Working through nanobody substitutions against a DUF2853 family protein

The target is a DUF2853 family protein from Robiginitomaculaceae; the sequence shown may be one domain of it.

Target sequence: MAKTREYDADADNATVTKVEKYLGGSLANKDAKYVSCSDETELDTIVKGFMKKKLGVDDKDAALEKVKAVCTTMKPTRMKNRVTFYYLLAKNEGKLGEF

Starting nanobody (VHH): DVQLVESGGGLVQAGGSLRVSCAASGRTFLIGSMGWFRQAPGKEREFVAAINGSDGSTYYADSVKGRFTISRDSAKNTVYLQMNSLKPEDTAVYYCAADADLGNEISRDPKYYDYWGQGTQVTVSS

The predicted pose of the binder on its target:
Amino acid sequence: MAKTREYDADADNATVTKVEKYLGGSLANKDAKYVSCSDETELDTIVKGFMKKKLGVDDKDAALEKVKAVCTTMKPTRMKNRVTFYYLLAKNEGKLGEF
Amino acid sequence: DVQLVESGGGLVQAGGSLRVSCAASGRTFLIGSMGWFRQAPGKEREFVAAINGSDGSTYYADSVKGRFTISRDSAKNTVYLQMNSLKPEDTAVYYCAADADLGNEISRDPKYYDYWGQGTQVTVSS
């Protein structure tokens, strides 16, 4: 929650909590807590999963560009928190209300 | 780079039990929901059961409710299907499937799933 406000000062705690609950037990795996922007397979998985299935971005190239844009936004932080990453993806698509 | 391998299929008499397993390997932290589908000769692949990776909830096709139990061992990245009171109509190739979305949704539609095993044959003799 505090980390999300580093990238969106207006982040609502209830909305960030909804994104966290969406991911739920998937975050129990230590490797799932963070997004590695240097890992193209991980970015492709976000494209075909979250971007396509939850956010409705069907064009793979467009989705990948949007994922990489969040990588750039979070560049100051080496350990990119997955909840924050997903929050920013949803915010950029205007879809924070769909949680 | 996610691989799913089914095991535990075989021949069993009607009324018997069988447990099939699906082991996930590779980047398993990228897997959300996992499930089982089956396909009998000349039929379309049909949903059997799923377990949601986010909240652990389970879902079953009506034809298997009360007889089959899906479970997950997260430490082993393995999903199980315990099949009890087996009937000849349960004869099929059983496929493990996994979802690339880490969230709290599942689907009965095979097109929703991104990773598939090669299947394990279950044959129930009358």

Nothing here was tested at the bench: the structures, and every effect on binding, are a model's predictions.

1. Residues are numbered sequentially along each chain, and each candidate is built on the best design so far, the current lead, which for now is the starting nanobody. Binder residue Y115, in CDR3, rests its ring against target K48. Does Y115I raise predicted binding? It doesn't; the model expects it to be far lower. I115 gets no placement the model trusts, so there are no new contacts to read. Isoleucine does lack tyrosine's ring and hydroxyl, which may be what K48 misses. The lead is unchanged.

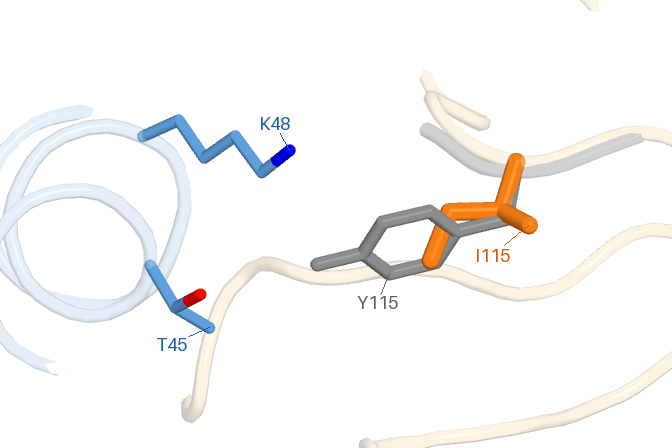
Y115I laid onto the earlier design's pose, near target T45 and K48; the old side chain is gray, the new one orange and the target's residues blue. In every panel, a dashed line is a polar contact in that particular model; only those that persist from model to model count as bonds in the text.

2. In CDR2, binder S54 hydrogen-bonds through its side chain to the backbone of target Y22 and L23, and backbone to backbone with G25. In CDR3, binder A100 sits against target K48. Is S54W + A100N an upgrade over the current lead for predicted binding? No, it's a steep downgrade. Neither new residue is placed with confidence. Tryptophan is far bulkier than serine, which may be part of the trouble, but the pair can't be separated here. The lead stays put.

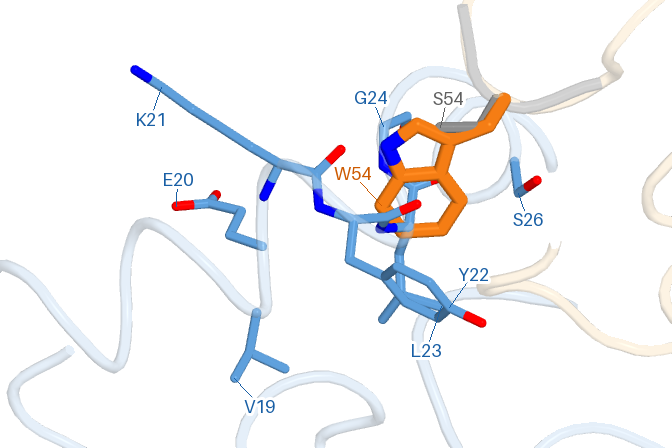
S54W laid onto the earlier design's pose, with target V19, E20, K21, Y22, L23, G24 and S26.

3. Now take position 54 alone, with the same serine contacts to target Y22, L23 and G25. Does S54T strengthen how the binder is predicted to hold the target? No, predicted binding gets much weaker. Threonine keeps the hydroxyl and adds only a methyl group, yet the model finds no reliable pose for it. The likely inference is that there is little spare room here. S54 remains.

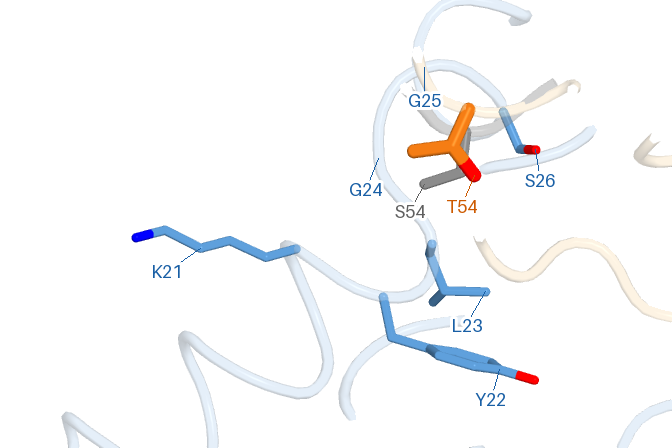
S54T beside target K21, Y22, L23, G24, G25 and S26.

4. Binder A100, a small residue lying against target K48, becomes a large aromatic one. Would you label the A100Y candidate a gain, a loss or neutral for predicted binding? Loss, and a large one. Y100 has no dependable placement, so the contacts can't explain the result; the added size is a reasonable suspect. A100 stays in the lead.

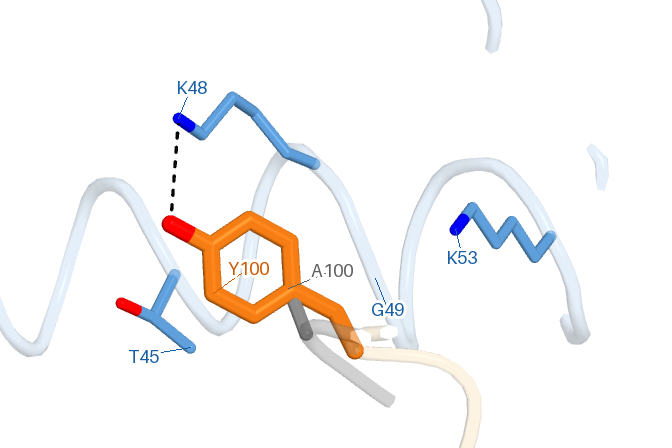
A100Y beside target T45, K48, G49 and K53.

5. Binder N104 lies against target Y22 and shares a backbone-to-backbone hydrogen bond with it. Binder Y112 contacts K53 and hydrogen-bonds to it through its own backbone. Does N104S + Y112F leave the target bound more firmly, by prediction, than the current lead does? No, less firmly. F112 keeps both contacts with K53, while S104 only grazes Y22 and loses the hydrogen bond there. S54 also loses its bond to the backbone of L23. The visible damage is therefore away from 112, though the pair leaves the blame unproven. The lead holds.

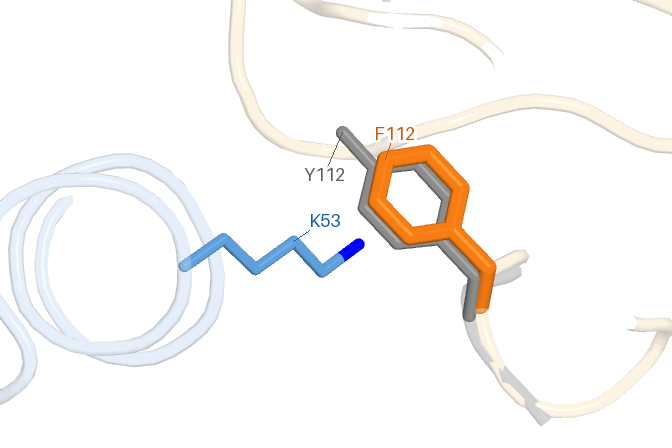
Y112F beside target K53.

6. Suppose A100L + N104S goes into the binder, replacing the alanine against target K48 and the asparagine paired with Y22. Gain, loss or no real change in predicted binding? Loss, again a large one. The model places neither new residue confidently, so contacts offer no explanation, and the two effects can't be told apart. Both original residues stay.

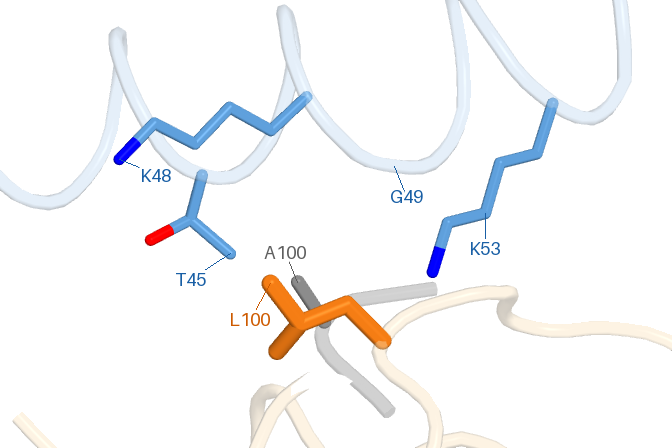
A100L beside target T45, K48, G49 and K53.

7. Two neighbors in CDR2 change next. Binder N52 has no steady contact with the target, and G53 only brushes G25 and S26. Does N52S + G53R raise predicted binding? It does. R53 now rests against target S26, while S52 still touches nothing steadily. S54 gains contact with L23 but loses its hydrogen bond to that residue's backbone, and D114 no longer lies against K48. Arginine's long side chain can reach where glycine has none, which may help, but the pair is not separated. Both substitutions are carried forward.

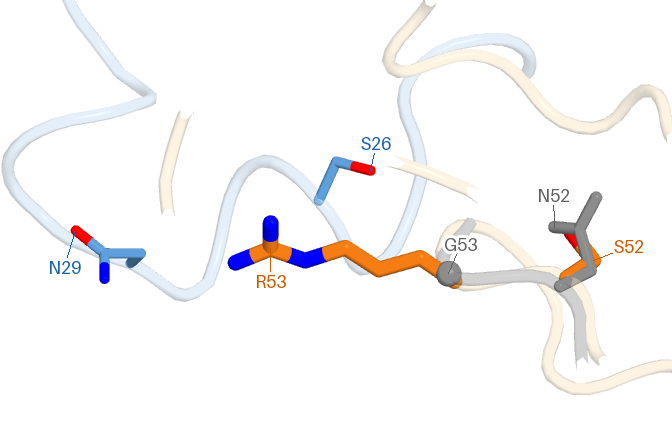
G53R and N52S beside target S26 and N29.

8. In the new lead, S54 hydrogen-bonds to the backbone of target Y22, touches L23 and G24, and keeps its backbone pairing with G25. Is S54N an upgrade for predicted binding? No, it's a severe downgrade. N54 keeps the bond to Y22's backbone but loses the rest. Elsewhere, F29 leaves N29 and L102 loses its contacts with S26, while D101 gains one with K53. Asparagine is polar too, so polarity alone seems not to be enough; its larger size may matter. Serine stays.

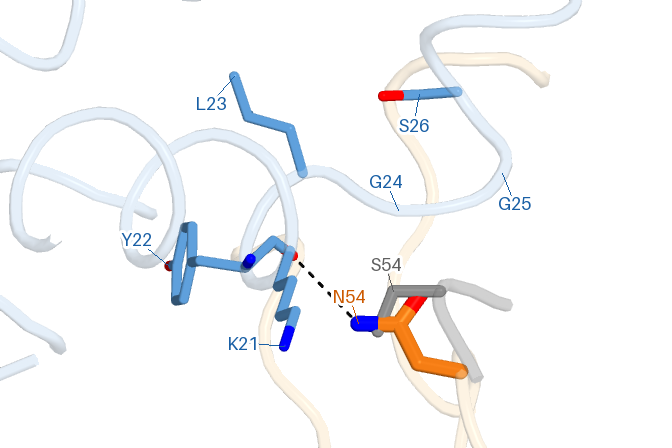
S54N beside target K21, Y22, L23, G24, G25 and S26.

9. Binder Y112 contacts target K53 and hydrogen-bonds to it through its backbone. Arginine would bring a positive charge close to a positive lysine. Does Y112R strengthen the predicted hold on the target? Yes, predicted binding gets stronger. R112 keeps both contacts despite the like charge nearby. S54 gains a hydrogen bond to the backbone of K21 and gives up its contact with L23. These small shifts don't clearly explain the gain. Y112R joins the lead.

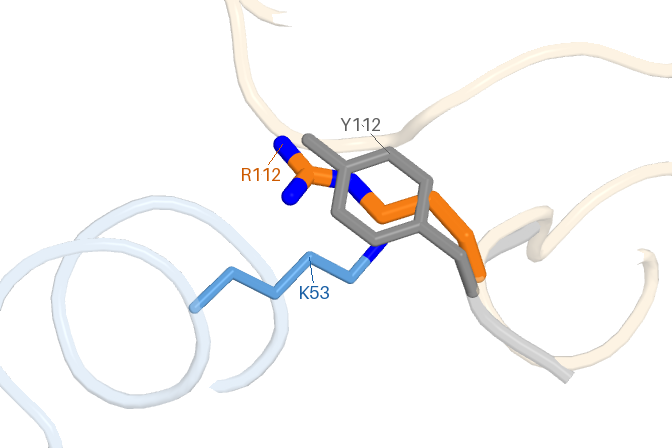
Y112R beside target K53.

10. Binder A100 still sits against target K48, and this time it changes alone. Is the A100N candidate a gain, a loss or neutral for predicted binding? Loss. That may surprise you, because N100 picks up contact with T45, a hydrogen bond to the backbone of G49 and another to K53. In exchange, the contact with K48 goes, and so does the hydrogen bond between Y115 and K48. New polar contacts apparently don't repay what the larger side chain disturbs. Alanine stays.

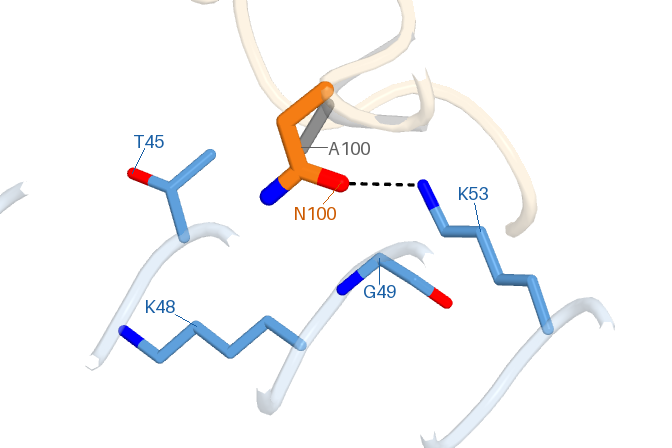
A100N beside target T45, K48, G49 and K53.

11. In the current lead, binder Y115 both touches target K48 and hydrogen-bonds to it. Does Y115V leave the target more firmly bound, by prediction? No, less firmly. V115 has no steady contact with the target, and a new touch between binder D1 and target T41 doesn't make up for it. Valine is smaller and has no polar group to offer K48, a likely reason for the loss. Tyrosine stays.

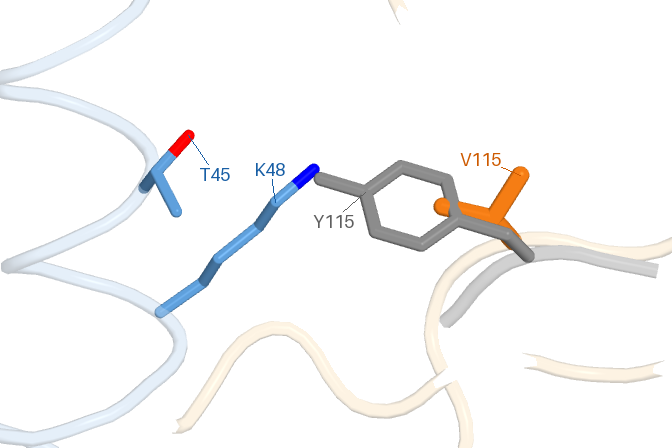
Y115V beside target T45 and K48.

12. Binder D99 forms a salt bridge with target K53. Put D99N into the binder: gain, loss or no real change in predicted binding? Loss. N99 still hydrogen-bonds to K53, but without a negative charge it can't form the salt bridge, which probably contributes. Other contacts go as well: S54 with the backbone of K21, N104 with Y22, and the salt bridge between E105 and K54. Aspartate stays.

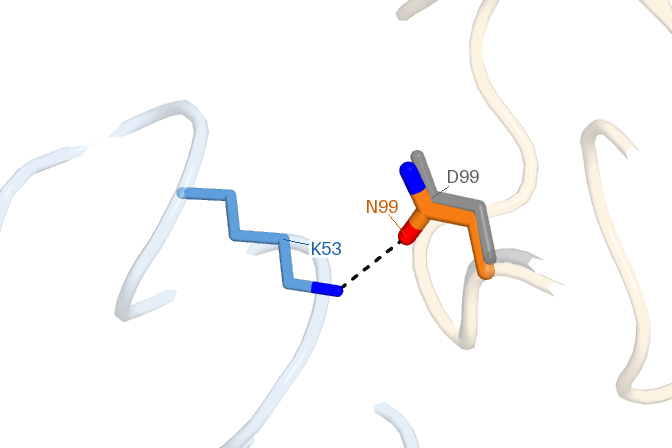
D99N beside target K53.

13. Binder F29, in CDR1, lies against target N29, D31 and A32. Binder L102, in CDR3, touches S26 and R82 and hydrogen-bonds to S26 through its backbone. Does F29T + L102T raise predicted binding? It doesn't; it lowers it drastically. Neither threonine has a trustworthy pose. Both substitutions trade a larger hydrophobic side chain for a smaller, more polar one, a plausible cause, but the shares of each remain unknown. The lead is unchanged.

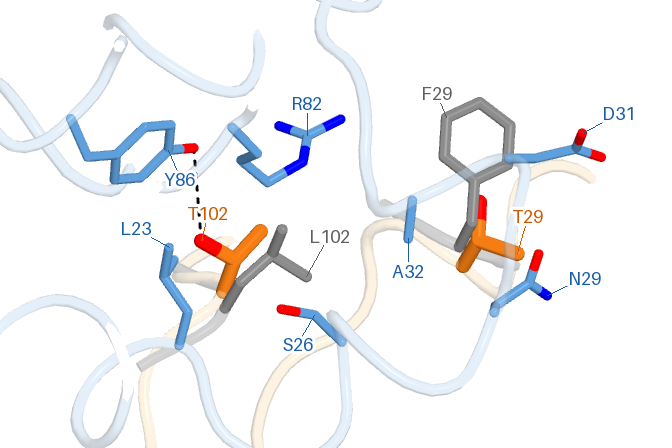
L102T and F29T beside target L23, S26, N29, D31, A32, R82 and Y86.

14. Binder D101 hydrogen-bonds to target Y22 and lies against Y22 and G49. Is D101Q an upgrade for predicted binding? No, it's a downgrade, and a big one. Q101 keeps the hydrogen bond and the contact with G49, and adds one with K53, but no longer lies against Y22. Farther off, F29 leaves N29, and S54 loses its hydrogen bonds to the backbone of K21 and Y22. Glutamine is longer and uncharged, and either difference could be behind this. Aspartate stays.

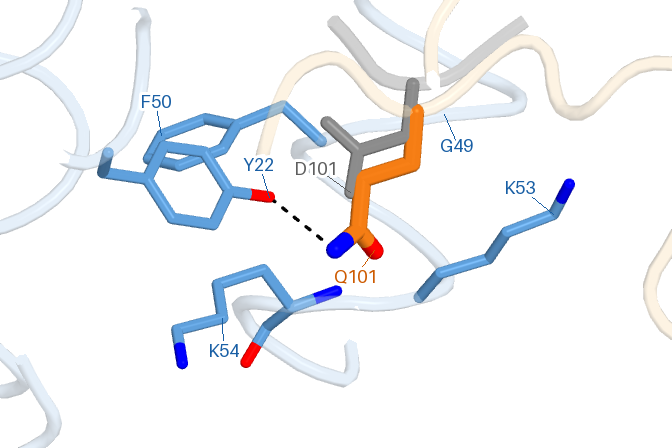
D101Q beside target Y22, G49, F50, K53 and K54.

15. F29 returns, with its contacts to target N29, D31 and A32, alongside A100 and its contact with K48. Does F29N + A100L strengthen the predicted hold? No, predicted binding gets much weaker. N29 of the binder touches only D31, whereas L100 keeps K48 and adds T45. L30 leaves E42, and Y115 loses its hydrogen bond to K48. Swapping an aromatic ring for a small polar group may explain the thinner contact at 29, but not how the overall loss divides. Both original residues stay.

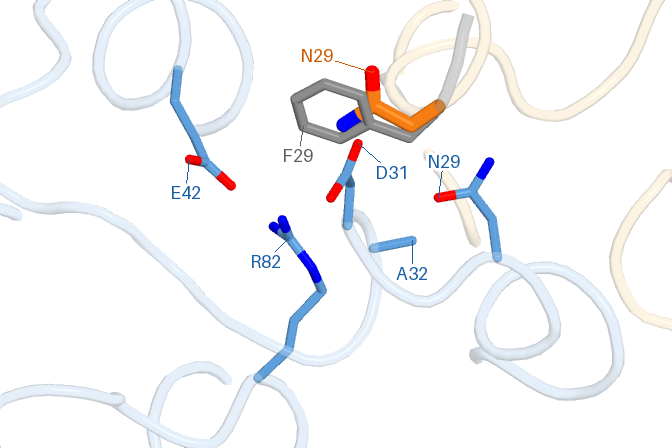
F29N beside target N29, D31, A32, E42 and R82.

16. Binder N104 lies against target Y22 and pairs with it backbone to backbone. Is the N104P candidate a gain, a loss or neutral for predicted binding? Gain. P104 still rests against Y22, but the backbone hydrogen bond is gone. So are the bond from S54 to the backbone of K21 and the salt bridge between E105 and K54; L102 gains contact with L23. On balance the listed contacts don't account for the improvement. N104P is carried forward.

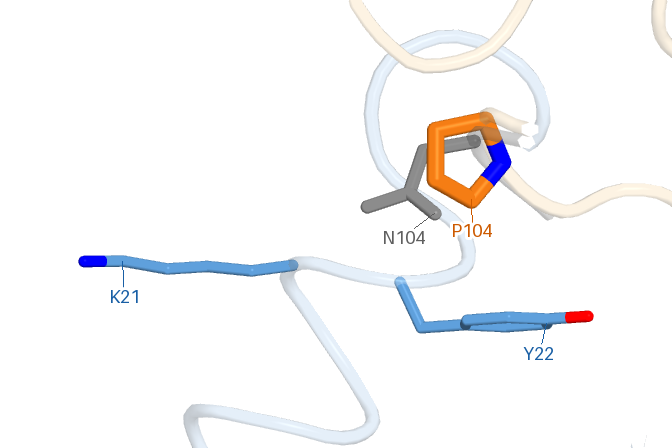
N104P beside target K21 and Y22.

17. Binder L102 now touches target L23, S26 and R82, and its backbone hydrogen-bonds to S26. Does L102G leave the target more firmly bound, by prediction? No, far less firmly. G102 merely skims Y22, L23 and S26. S54 loses its hydrogen bond to the backbone of Y22 and its backbone pairing with G25, while D101 gains contact with K53. Glycine has no side chain to fill leucine's place, a likely reason for the drop. Leucine stays.

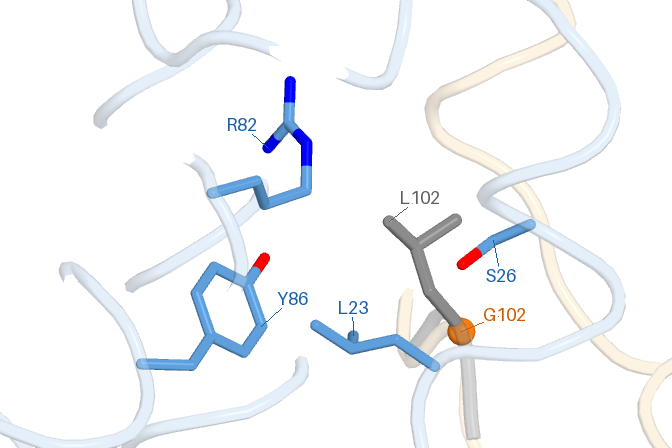
L102G beside target L23, S26, R82 and Y86.

18. Say S54V + A100L is built in, replacing the serine bonded to the backbone of target Y22 and G25 and the alanine against K48. Gain, loss or no real change in predicted binding? Loss, and a heavy one. V54 has no steady contact, while L100 touches T45, K48 and G49. Around CDR1, contacts reshuffle: R27 moves from T41 to E42, F29 from N29 to R82, and L30 leaves E42. Valine can't hydrogen-bond through its side chain, which fits the loss at 54, though the pair is not separated. Neither is kept.

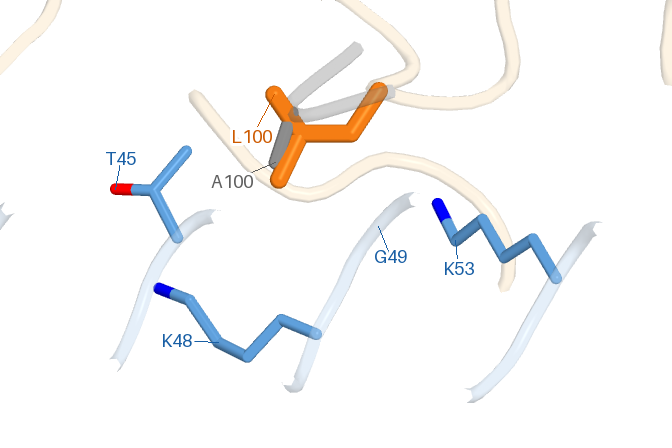
A100L beside target T45, K48, G49 and K53.

19. Binder R27 forms a salt bridge with target D39 and lies against T41. Does R27K raise predicted binding? It doesn't; predicted binding is about flat. K27 keeps both contacts, and L30 gains one with T41. Lysine carries the same positive charge, which probably explains why so little changes. The lead keeps arginine.

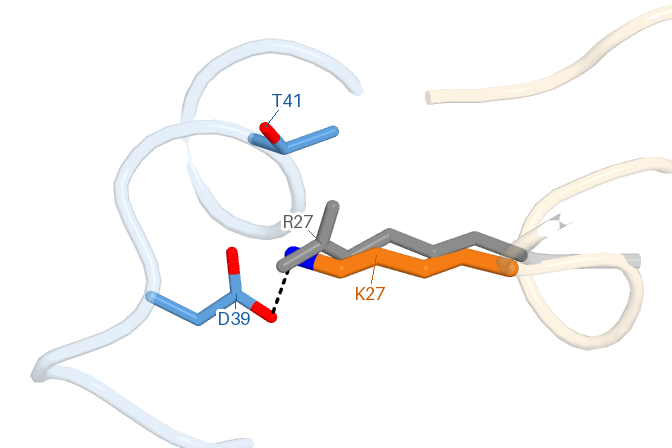
R27K beside target D39 and T41.

The best design overall is therefore the starting nanobody with N52S + G53R + Y112R + N104P, and its predicted binding is far better than the start's.

Final nanobody: DVQLVESGGGLVQAGGSLRVSCAASGRTFLIGSMGWFRQAPGKEREFVAAISRSDGSTYYADSVKGRFTISRDSAKNTVYLQMNSLKPEDTAVYYCAADADLGPEISRDPKRYDYWGQGTQVTVSS

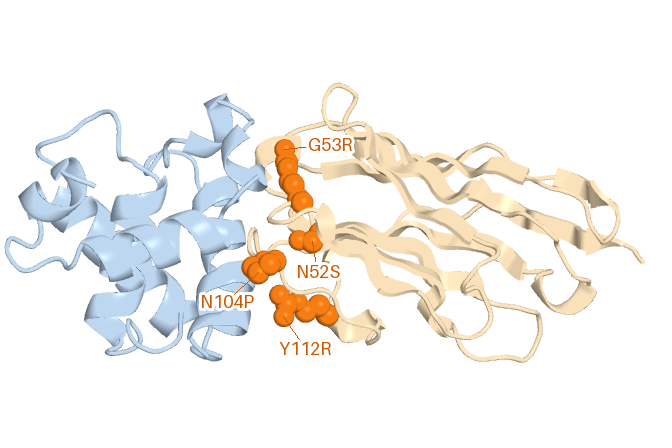
The whole final complex, with the target pale blue, the binder pale orange and the side chains that differ from the start as orange spheres.

What does this target want from a binder? The predictions favor a small serine at 54, where it meets the backbone of target Y22 and G25; threonine and asparagine each fail badly alone, and tryptophan and valine fail in pairs. They favor alanine at 100: tyrosine and asparagine each lose alone, and leucine appears only in losing pairs. Tyrosine suits 115, beside K48, better than isoleucine or valine.

Charge matters too. Aspartate is favored at 99, facing K53, and at 101, near Y22 and G49. At 27, either arginine or lysine serves D39. Leucine at 102 looks important, since glycine there is very costly. Phenylalanine at 29 is probably worth keeping, though it was changed only in pairs.

Some positions welcome change. Arginine at 112 and proline at 104 are each favored, for reasons the contacts leave open, and arginine at 53 helps at least when paired with serine at 52. What the predictions advise against is bulk at 54 or 100, loss of the negative charge at 99 or 101, and trimming away the side chains at 102 and 115. A new hydrogen bond, as A100N shows, is no guarantee of a better predicted binder.